User: The target is the metallopeptidase ImmA from Bacillota, possibly just one domain of it.

Target sequence: MVKLSILTISDIVDSIKKSYDVRNLKELCRDLSIILMYSGMGKTENACKGFFLTHSKIKTITINTDLPELIQNIVLAHELGHAILHKNATSHLFHEFQLFDEVSTLEYEANIFAAEMLLDDDVVLEYLNENYSFFQVASKLNVPVELLDFKFKILKQKGYKLISPINTKNTFLKRDLGGDYYE

Starting nanobody: EVQLVESGGGLVQPGGSLRLSCAASGRTDSIETMAWFRQAPGQEREFVAGIRLDINLTLYADSVRGRFTNSRDNSKNTLYLQMNSLRAEDTAVYYCAASRDGVVDEYKRTSFYDYWGQGTLVTVSS

Computed backbone of the complex, before any changes:
């Protein structure tokens, strides 16, 4: 499986933003013929946050309604990343080949996609130019620090000299598989 | 095999409109991406618009965004290009192309496409 660079993902998102109104991701799903479903899936740390699935050529994203609405929108952007970047990704495909490296890579790419979809370079950079800290910027943008961490990765790749105080797991928007069951 | 046949080209005045059609036939169920390219005399083929068929994701070259609209009729296996506000620089042979692959970052590359039509000439002139 070929890894997509951050800049490649950024270019794809830019092309989408030029062709579609991405301010309402529910409308984007409609435009892309993706069925958007909402279902309560629990509030625990290991509860499923959302998923993208293809069944009989029907594309579906399901979002956990037990999450705060802000988080639901971020999960939607993340699952759209799978739909657009990972056209043939299914759970059974990865059981046979590369269990954790490939899953972690796909989750990283979807997080980069989500951060680029939801956070504008200029808005983030304006706050930084006003000397707000990383955490203050996340608060001002009303986003989890984890999403801003992925946005910082994008900005660094574009040449900005930025330092993030955290290192977010690639799987932060996916259900935790549970403790250290085989690590 | 897949065959692609373009139609709808012709002579039009600047500011006018044309609608191109690309009819796909054969084993079309393997096609994941379709696109329009164009080639003006002395120039290389350039990407105009593409669509990833499974989610109808449509992307445009900057030079045509807002003026051209890509669409399709699933029941007829036909891709359309509605061209509005035509300019002299839009004069070219327009080609329909199709790929068995849906890799979004390759859609502007001619080598990504497995099948090509014969082209239809569009001339924008006073």
């Amino acid at each position: 499986m070929v890894k997509l660079s951050i800049l490649t993902i950024s270019d794809i998102v830019d092309s989408i933003k030029k062709s579609y109104d991405v301010r309402n991701l529910k409308e984007l799903c409609r435009d892309l013929s993706i069925i958007l479903m909402y279902s309560g899936m629990g509030k625990t740390e290991n509860a499923c946050k959302g998923f993208f699935l293809t069944h009989s050529k029907i594309k579906t994203i399901t979002i956990n309604t037990d999450l705060p609405e802000l988080i639901q929108n971020i999960v939607l952007a993340h699952e759209l990343g799978h739909a657009i970047l990972h056209k043939n990704a299914t759970s059974h495909l990865f059981h046979e080949f590369q269990l954790f490296d490939e899953v972690s890579t796909l989750e990283y790419e979807a997080n980069i996609f989500a951060a680029e979809m939801l956070l504008d370079d200029d808005v983030v950079l304006e706050y930084l130019n006003e000397n707000y800290s990383f955490f203050q910027v996340a608060s001002k943008l009303n986003v989890p620090v984890e999403l801003l961490d992925f946005k910082f990765k994008i900005l660094k790749q574009k040449g900005y000299k930025l330092i993030s105080p955290i290192n977010t797991k690639n799987t932060f928007l996916k259900r935790d598989l549970g403790g250290d069951y085989y690590e | 095999e897949v065959q692609l046949v373009e139609s709808g080209g012709g002579l039009v005045q600047p500011g006018g409109s044309l609608r191109l059609s690309c009819a796909a036939s054969g084993r079309t169920d393997s096609i994941e991406t379709m696109a329009w390219f164009r080639q003006a005399p002395g120039q290389e083929r350039e990407f105009v618009a593409g669509i990833r068929l499974d989610i109808n994701l449509t992307l445009y070259a900057d030079s045509v965004r807002g003026r051209f609209t890509n669409s399709r009729d699933n029941s007829k296996n036909t891709l359309y290009l509605q061209m509005n506000s035509l300019r002299a620089e839009d004069t070219a042979v327009y080609y329909c192309a199709a790929s068995r692959d849906g890799v979004v970052d390759e859609y502007k590359r001619t080598s990504f496409y497995d099948y090509w039509g014969q082209g239809t000439l569009v001339t924008v002139s006073s």

Model: All structures and binding outcomes here are predictions, with no experimental measurements behind them.

User: Numbering each chain sequentially, what do Leu57→Arg in CDR2 and Asp101→Lys in CDR3 do?

Model: Computed binding goes down sharply, so the starting design remains the reference. Binder Leu57 rests against target Tyr20 and Leu32, while Asp101 has no stable contact. The variant cannot be placed reliably on the target. Putting a charge into that hydrophobic patch is a plausible cause, though the two mutations are not separated.

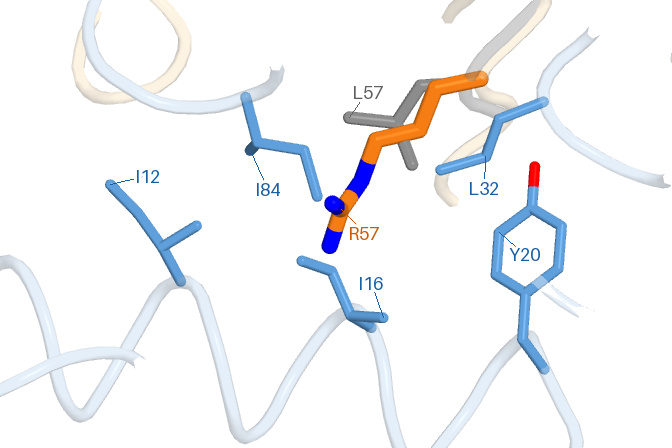
Leu57→Arg is overlaid on the reference pose, with the old side chain gray, the new one orange, and target Ile12, Ile16, Tyr20, Leu32 and Ile84 blue. Each close-up shows one of several predicted models, with close polar atoms joined by dashes; only those that persist from model to model count as bonds in the text.

User: What about Asp54→Glu and Leu59→Gly in CDR2, with Val104→Ile in CDR3?

Model: This variant scores far below the reference. In the reference, binder Asp54 forms a salt bridge with target Lys59, binder Leu59 lies against target Ser15 and Ile16, and binder Val104 meets target Ile12. No dependable complex emerges after the mutations. Glycine removes a packing side chain and the other two add bulk, so any could contribute.

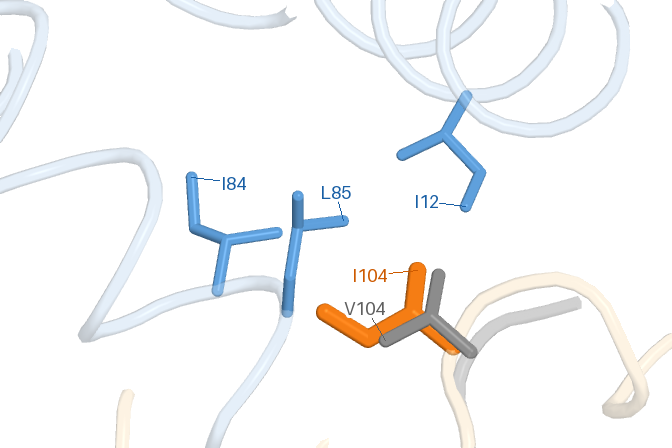
Val104→Ile is overlaid on the reference pose beside target Ile12, Ile84 and Leu85.

User: And Leu57→Met with Leu59→Thr?

Model: The pair is predicted to weaken binding greatly and is dropped. The leucines cover target Tyr20, Leu32, Ser15 and Ile16, and without them the binder's position is uncertain. Methionine is more flexible and threonine is smaller and polar, so they may fit this surface less well.

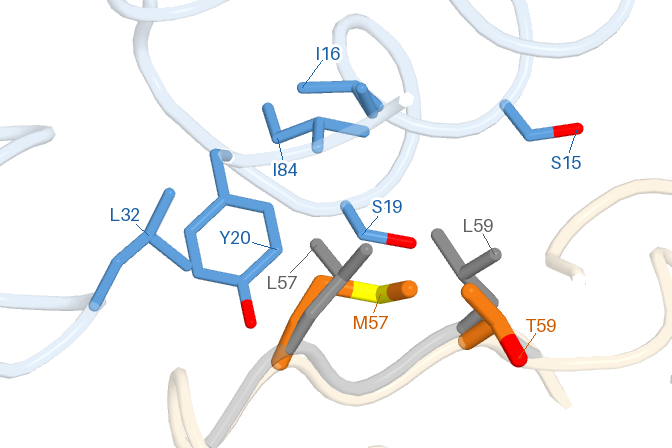
Leu57→Met and Leu59→Thr are superimposed on the reference pose near target Ser15, Ile16, Tyr20 and Leu32.

User: How do Asp54→Glu, Thr58→Ser and Asp101→Tyr fare?

Model: By the model, the variant is much less likely to bind, and the reference stands. The new contacts cannot be read with confidence. Binder Thr58, in CDR2, hydrogen-bonds to target Tyr20 through its backbone, which serine could also do, and Asp101 has no steady partner. Glutamate's extra reach may suit target Lys59 poorly, but that is only an inference.

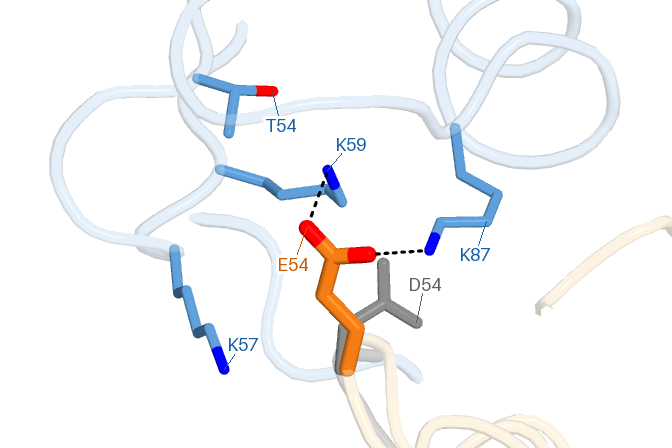
Asp54→Glu is shown with target Thr54, Lys57, Lys59 and Lys87.

User: What happens with Thr58→His, plus Arg100→Leu and Asp105→Pro in CDR3?

Model: Computed binding goes up, and this variant becomes the reference. Where Asp105 touches target Thr8, Pro105 nestles against target Leu4, Ile12 and Leu85. His58 keeps the backbone bond to target Tyr20, and Leu100 grazes target Lys87, whereas Arg100 has no lasting contact. Binder Val104 also reaches target Ile84, although binder Arg52 comes near the similarly charged target Lys59. A nonpolar ring on a hydrophobic patch is an appealing explanation, but the gain belongs to all three mutations together.

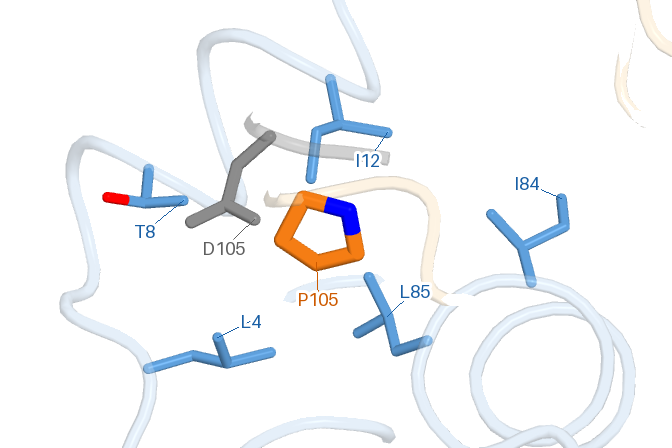
Asp105→Pro is shown among target Leu4, Thr8, Ile12, Ile84 and Leu85.

User: What about Glu32→Asp in CDR1, Asn56→Ser in CDR2 and Arg109→Lys in CDR3?

Model: The variant scores about level with the reference and is not adopted. Binder Asp32 preserves the salt bridge to target Lys87, Ser56 preserves the backbone hydrogen bond to target Tyr20, and position 109 has no steady contact either way. Binder Val104 loses target Ile84, but the mutated positions seem to do the same jobs as before.

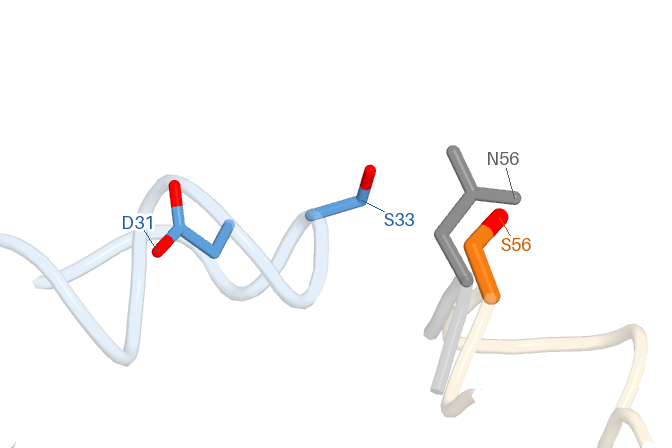
Asn56→Ser appears beside target Asp31 and Ser33.

User: And Leu57→Pro, with Pro105→Phe and Lys108→Trp in CDR3?

Model: These are predicted to weaken binding severely, so none is kept. The model finds no convincing arrangement for the complex. Proline at 57 could distort the backbone beside target Tyr20 and Leu32, and phenylalanine could crowd the place Pro105 occupies against target Leu4, Ile12 and Leu85. Binder Lys108 has no regular contact to lose.

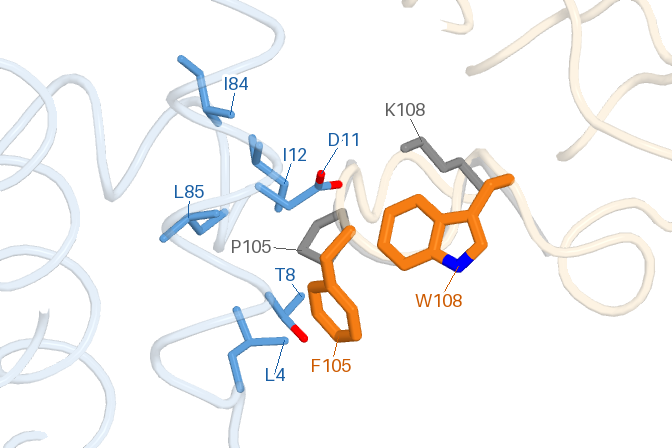
Pro105→Phe and Lys108→Trp are overlaid on the reference pose with target Leu4, Thr8, Asp11, Ile12 and Leu85.

User: What do Leu57→Ile and, in CDR3, Val103→Ala do?

Model: They score far below the reference, which stays. Ile57 contacts target Ile16 instead of Tyr20 and Leu32, and Ala103 loses valine's faint touch on target Leu85. Isoleucine is as hydrophobic as leucine but branches closer to the backbone, suggesting that shape matters at 57, though the alanine may share the blame.

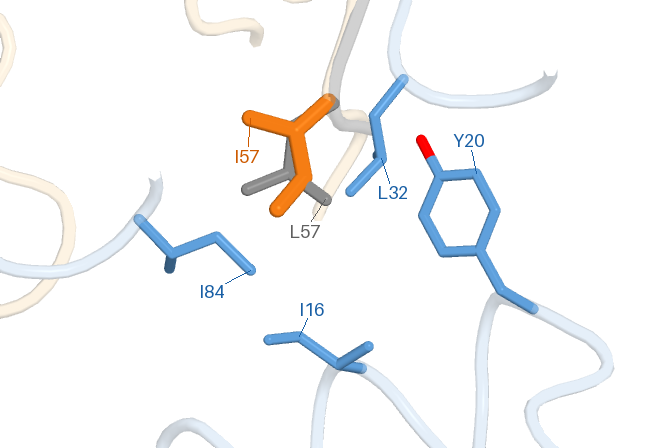
Leu57→Ile is shown with target Ile16, Tyr20, Leu32 and Ile84.

User: How about Leu100→Ile and Val104→Asp?

Model: This variant is less likely to bind, by the model, and is set aside. Val104 sits against target Ile12 and Ile84, whereas aspartate only brushes Ile84. Ile100 also loses the marginal contact with target Lys87. A carboxylate is costly to remove from water, and those isoleucines probably offer little in return.

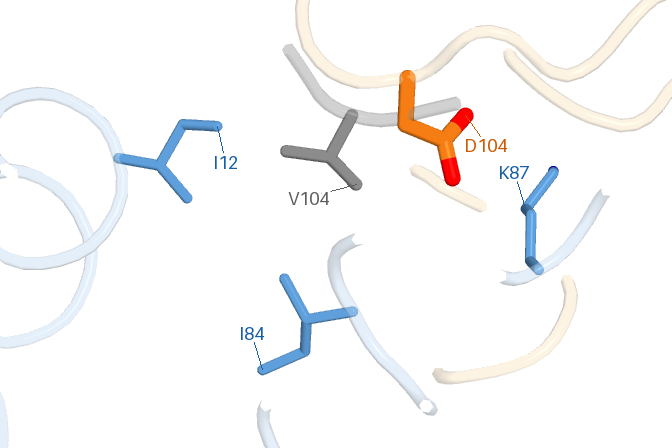
Val104→Asp appears with target Ile12, Ile84 and Lys87.

User: What comes of Glu32→Asp with Gly102→Asn in CDR3?

Model: The pair is predicted to strengthen binding and gives the new reference. Gly102 hardly reaches target Lys87, but Asn102 lies against it and hydrogen-bonds to the backbone of target Ile84 and Leu85. Asp32 retains its salt bridge to that lysine. Meanwhile, binder Val104 loses target Ile84, and binder Pro105 loses target Ile12. Since Glu32→Asp also appears in the neutral variant, the asparagine's amide is the likelier source of the gain, although it is not tested alone.

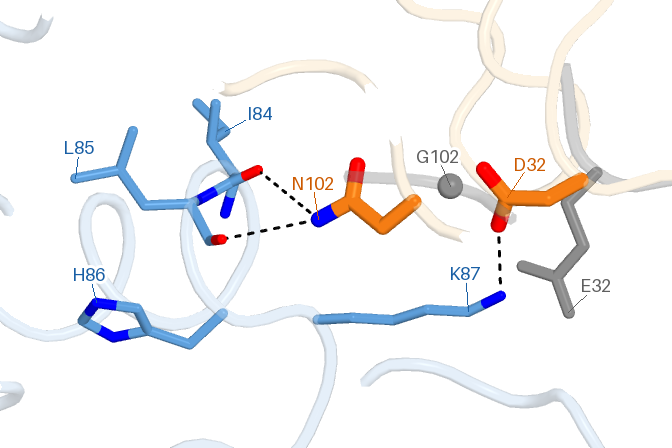
Gly102→Asn and Glu32→Asp are shown with target Ile84, Leu85, His86 and Lys87.

User: And Thr33→Ala in CDR1 with Glu106→His in CDR3?

Model: This variant scores above the reference and replaces it. Contacts at the mutated positions do not explain why: residue 33 has no steady partner, and residue 106 only skims target Leu4, both before and after. Elsewhere, target Lys87 gains a salt bridge with binder Asp54 and packing from binder Arg52, so the effect may be indirect.

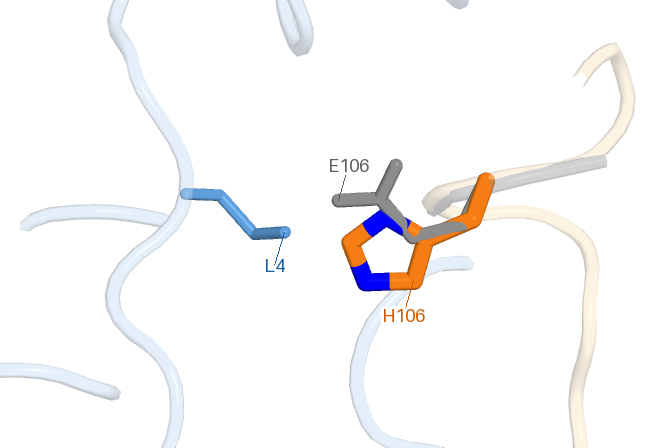
Glu106→His is shown beside target Leu4.

User: What about Asp54→Tyr and Ile55→Val, both in CDR2?

Model: Computed binding goes down steeply, leaving the reference unchanged. Tyr54 touches target Phe52, Thr54, Lys59 and Lys87 and forms hydrogen bonds there, but gives up aspartate's salt bridges to both lysines. Residue 55 shifts from target Leu32 and Lys59 to Ile34 and Ala83. Binder Asn56 trades its bond to target Tyr20 for contacts with target Asp31 and Leu32. Binder Asn102 loses its bond to target Ile84, and binder Arg52 its packing against target Lys87. The new contacts apparently cannot make up for the lost ones.

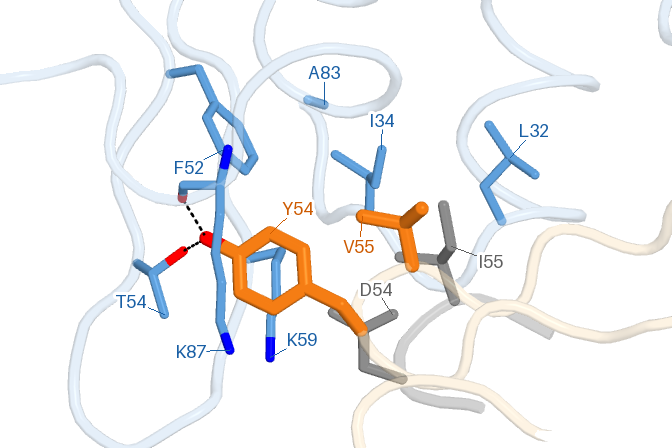
Asp54→Tyr and Ile55→Val appear among target Leu32, Ile34, Phe52, Thr54, Lys59, Ala83 and Lys87.

User: How do Asp54→Gln and Val104→Trp compare?

Model: By the model, they make the nanobody far less likely to bind, and neither is retained. Gln54 still touches and hydrogen-bonds to target Lys59, but cannot form salt bridges. Trp104 loses valine's contact with target Ile12, perhaps because it is too large. Binder Asn102 also loses its bonds to the target backbone. Added packing, from binder Ile55 on target Ile84 and binder Leu59 on target Ser15 and Ile16, does not appear to compensate.

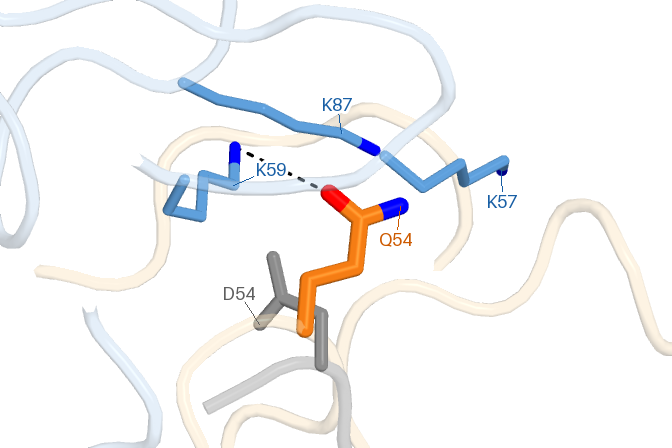
Asp54→Gln is shown with target Lys57, Lys59 and Lys87.

User: What do Asn56→Trp, Leu57→Phe and Pro105→Ser give?

Model: The variant scores far below the reference and is discarded. Its placement is too uncertain to assign contacts. Large aromatics may crowd the stretch where Asn56 and Leu57 meet target Tyr20, while serine offers less nonpolar surface than proline to target Leu4 and Leu85.

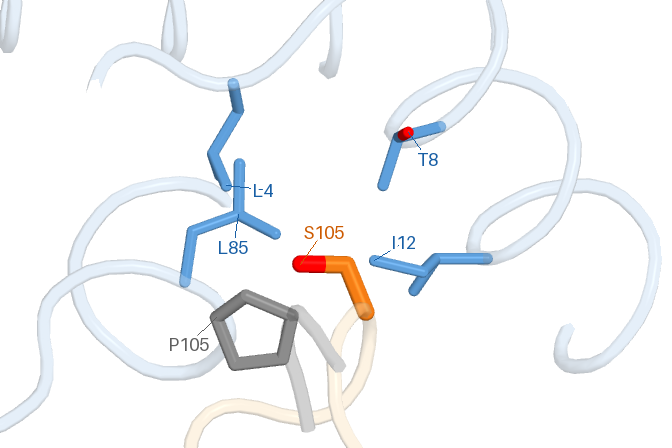
Pro105→Ser is superimposed on the reference pose near target Leu4, Thr8, Ile12 and Leu85.

User: And Ile55→Glu, Leu57→Val and His106→Glu?

Model: Together they are predicted to weaken binding greatly, so the reference holds. No trustworthy bound structure results. Glu55 would put a charge where isoleucine meets target Leu32 and Lys59, and Val57 may be too short to span target Tyr20 and Leu32. His106→Glu restores the starting residue near target Leu4. Their separate effects are unknown.

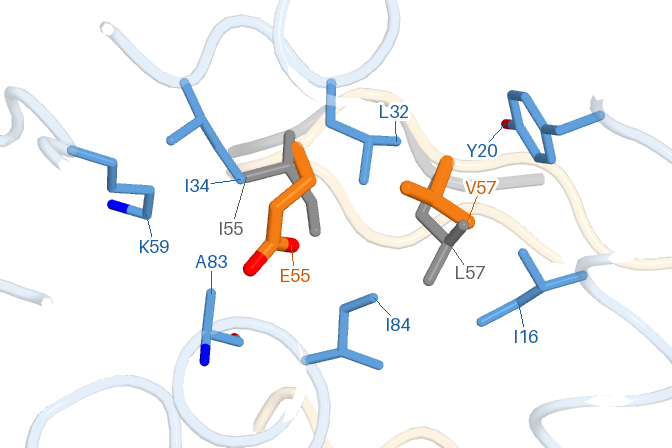
Ile55→Glu and Leu57→Val are overlaid on the reference pose with target Ile16, Tyr20, Leu32, Ile34 and Lys59.

User: Which design comes out best overall?

Model: It is the reference carrying Glu32→Asp, Thr33→Ala, Thr58→His, Arg100→Leu, Gly102→Asn, Asp105→Pro and Glu106→His. It scores far above the starting nanobody, and its interface is predicted with confidence.

Final sequence: EVQLVESGGGLVQPGGSLRLSCAASGRTDSIDAMAWFRQAPGQEREFVAGIRLDINLHLYADSVRGRFTNSRDNSKNTLYLQMNSLRAEDTAVYYCAASLDNVVPHYKRTSFYDYWGQGTLVTVSS

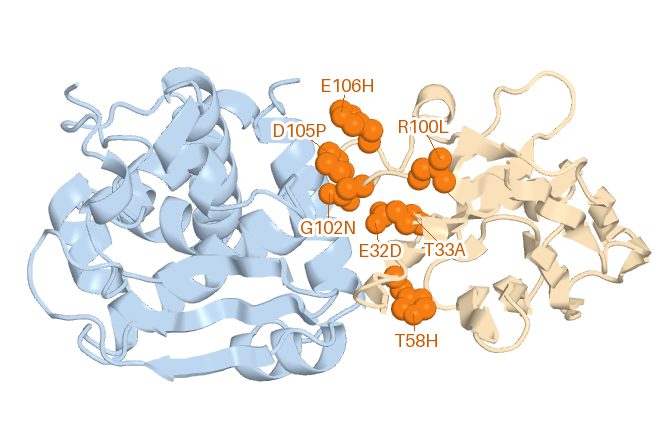
The whole final complex shows the target in pale blue and the binder in pale orange, with side chains that differ from the start as orange spheres.

User: What does this target want from a binder?

Model: The predictions favor closely fitting nonpolar side chains: Ile55 and Leu57 around target Leu32 and Tyr20, Val104 and Tyr107 on target Ile12, and Pro105 against target Leu4 and Leu85. Binder positions 56 and 58 bond to target Tyr20 through their backbones and allow some side-chain variation.

They also favor acidic residues at binder positions 32 and 54, particularly aspartate at 54, facing target Lys87 and Lys59. Binder Arg52 and Asn102 supply hydrogen bonds to the target backbone from Ala83 to Leu85. In the framework, Asp62 pairs with target Lys18, and Arg65 bonds to target Ser19.

The predictions argue against replacing Leu57, even with another hydrophobic residue, against lengthening or neutralizing Asp54, and against charge or extra bulk at 104. Every variant combines mutations, so these preferences are inferred from recurring patterns.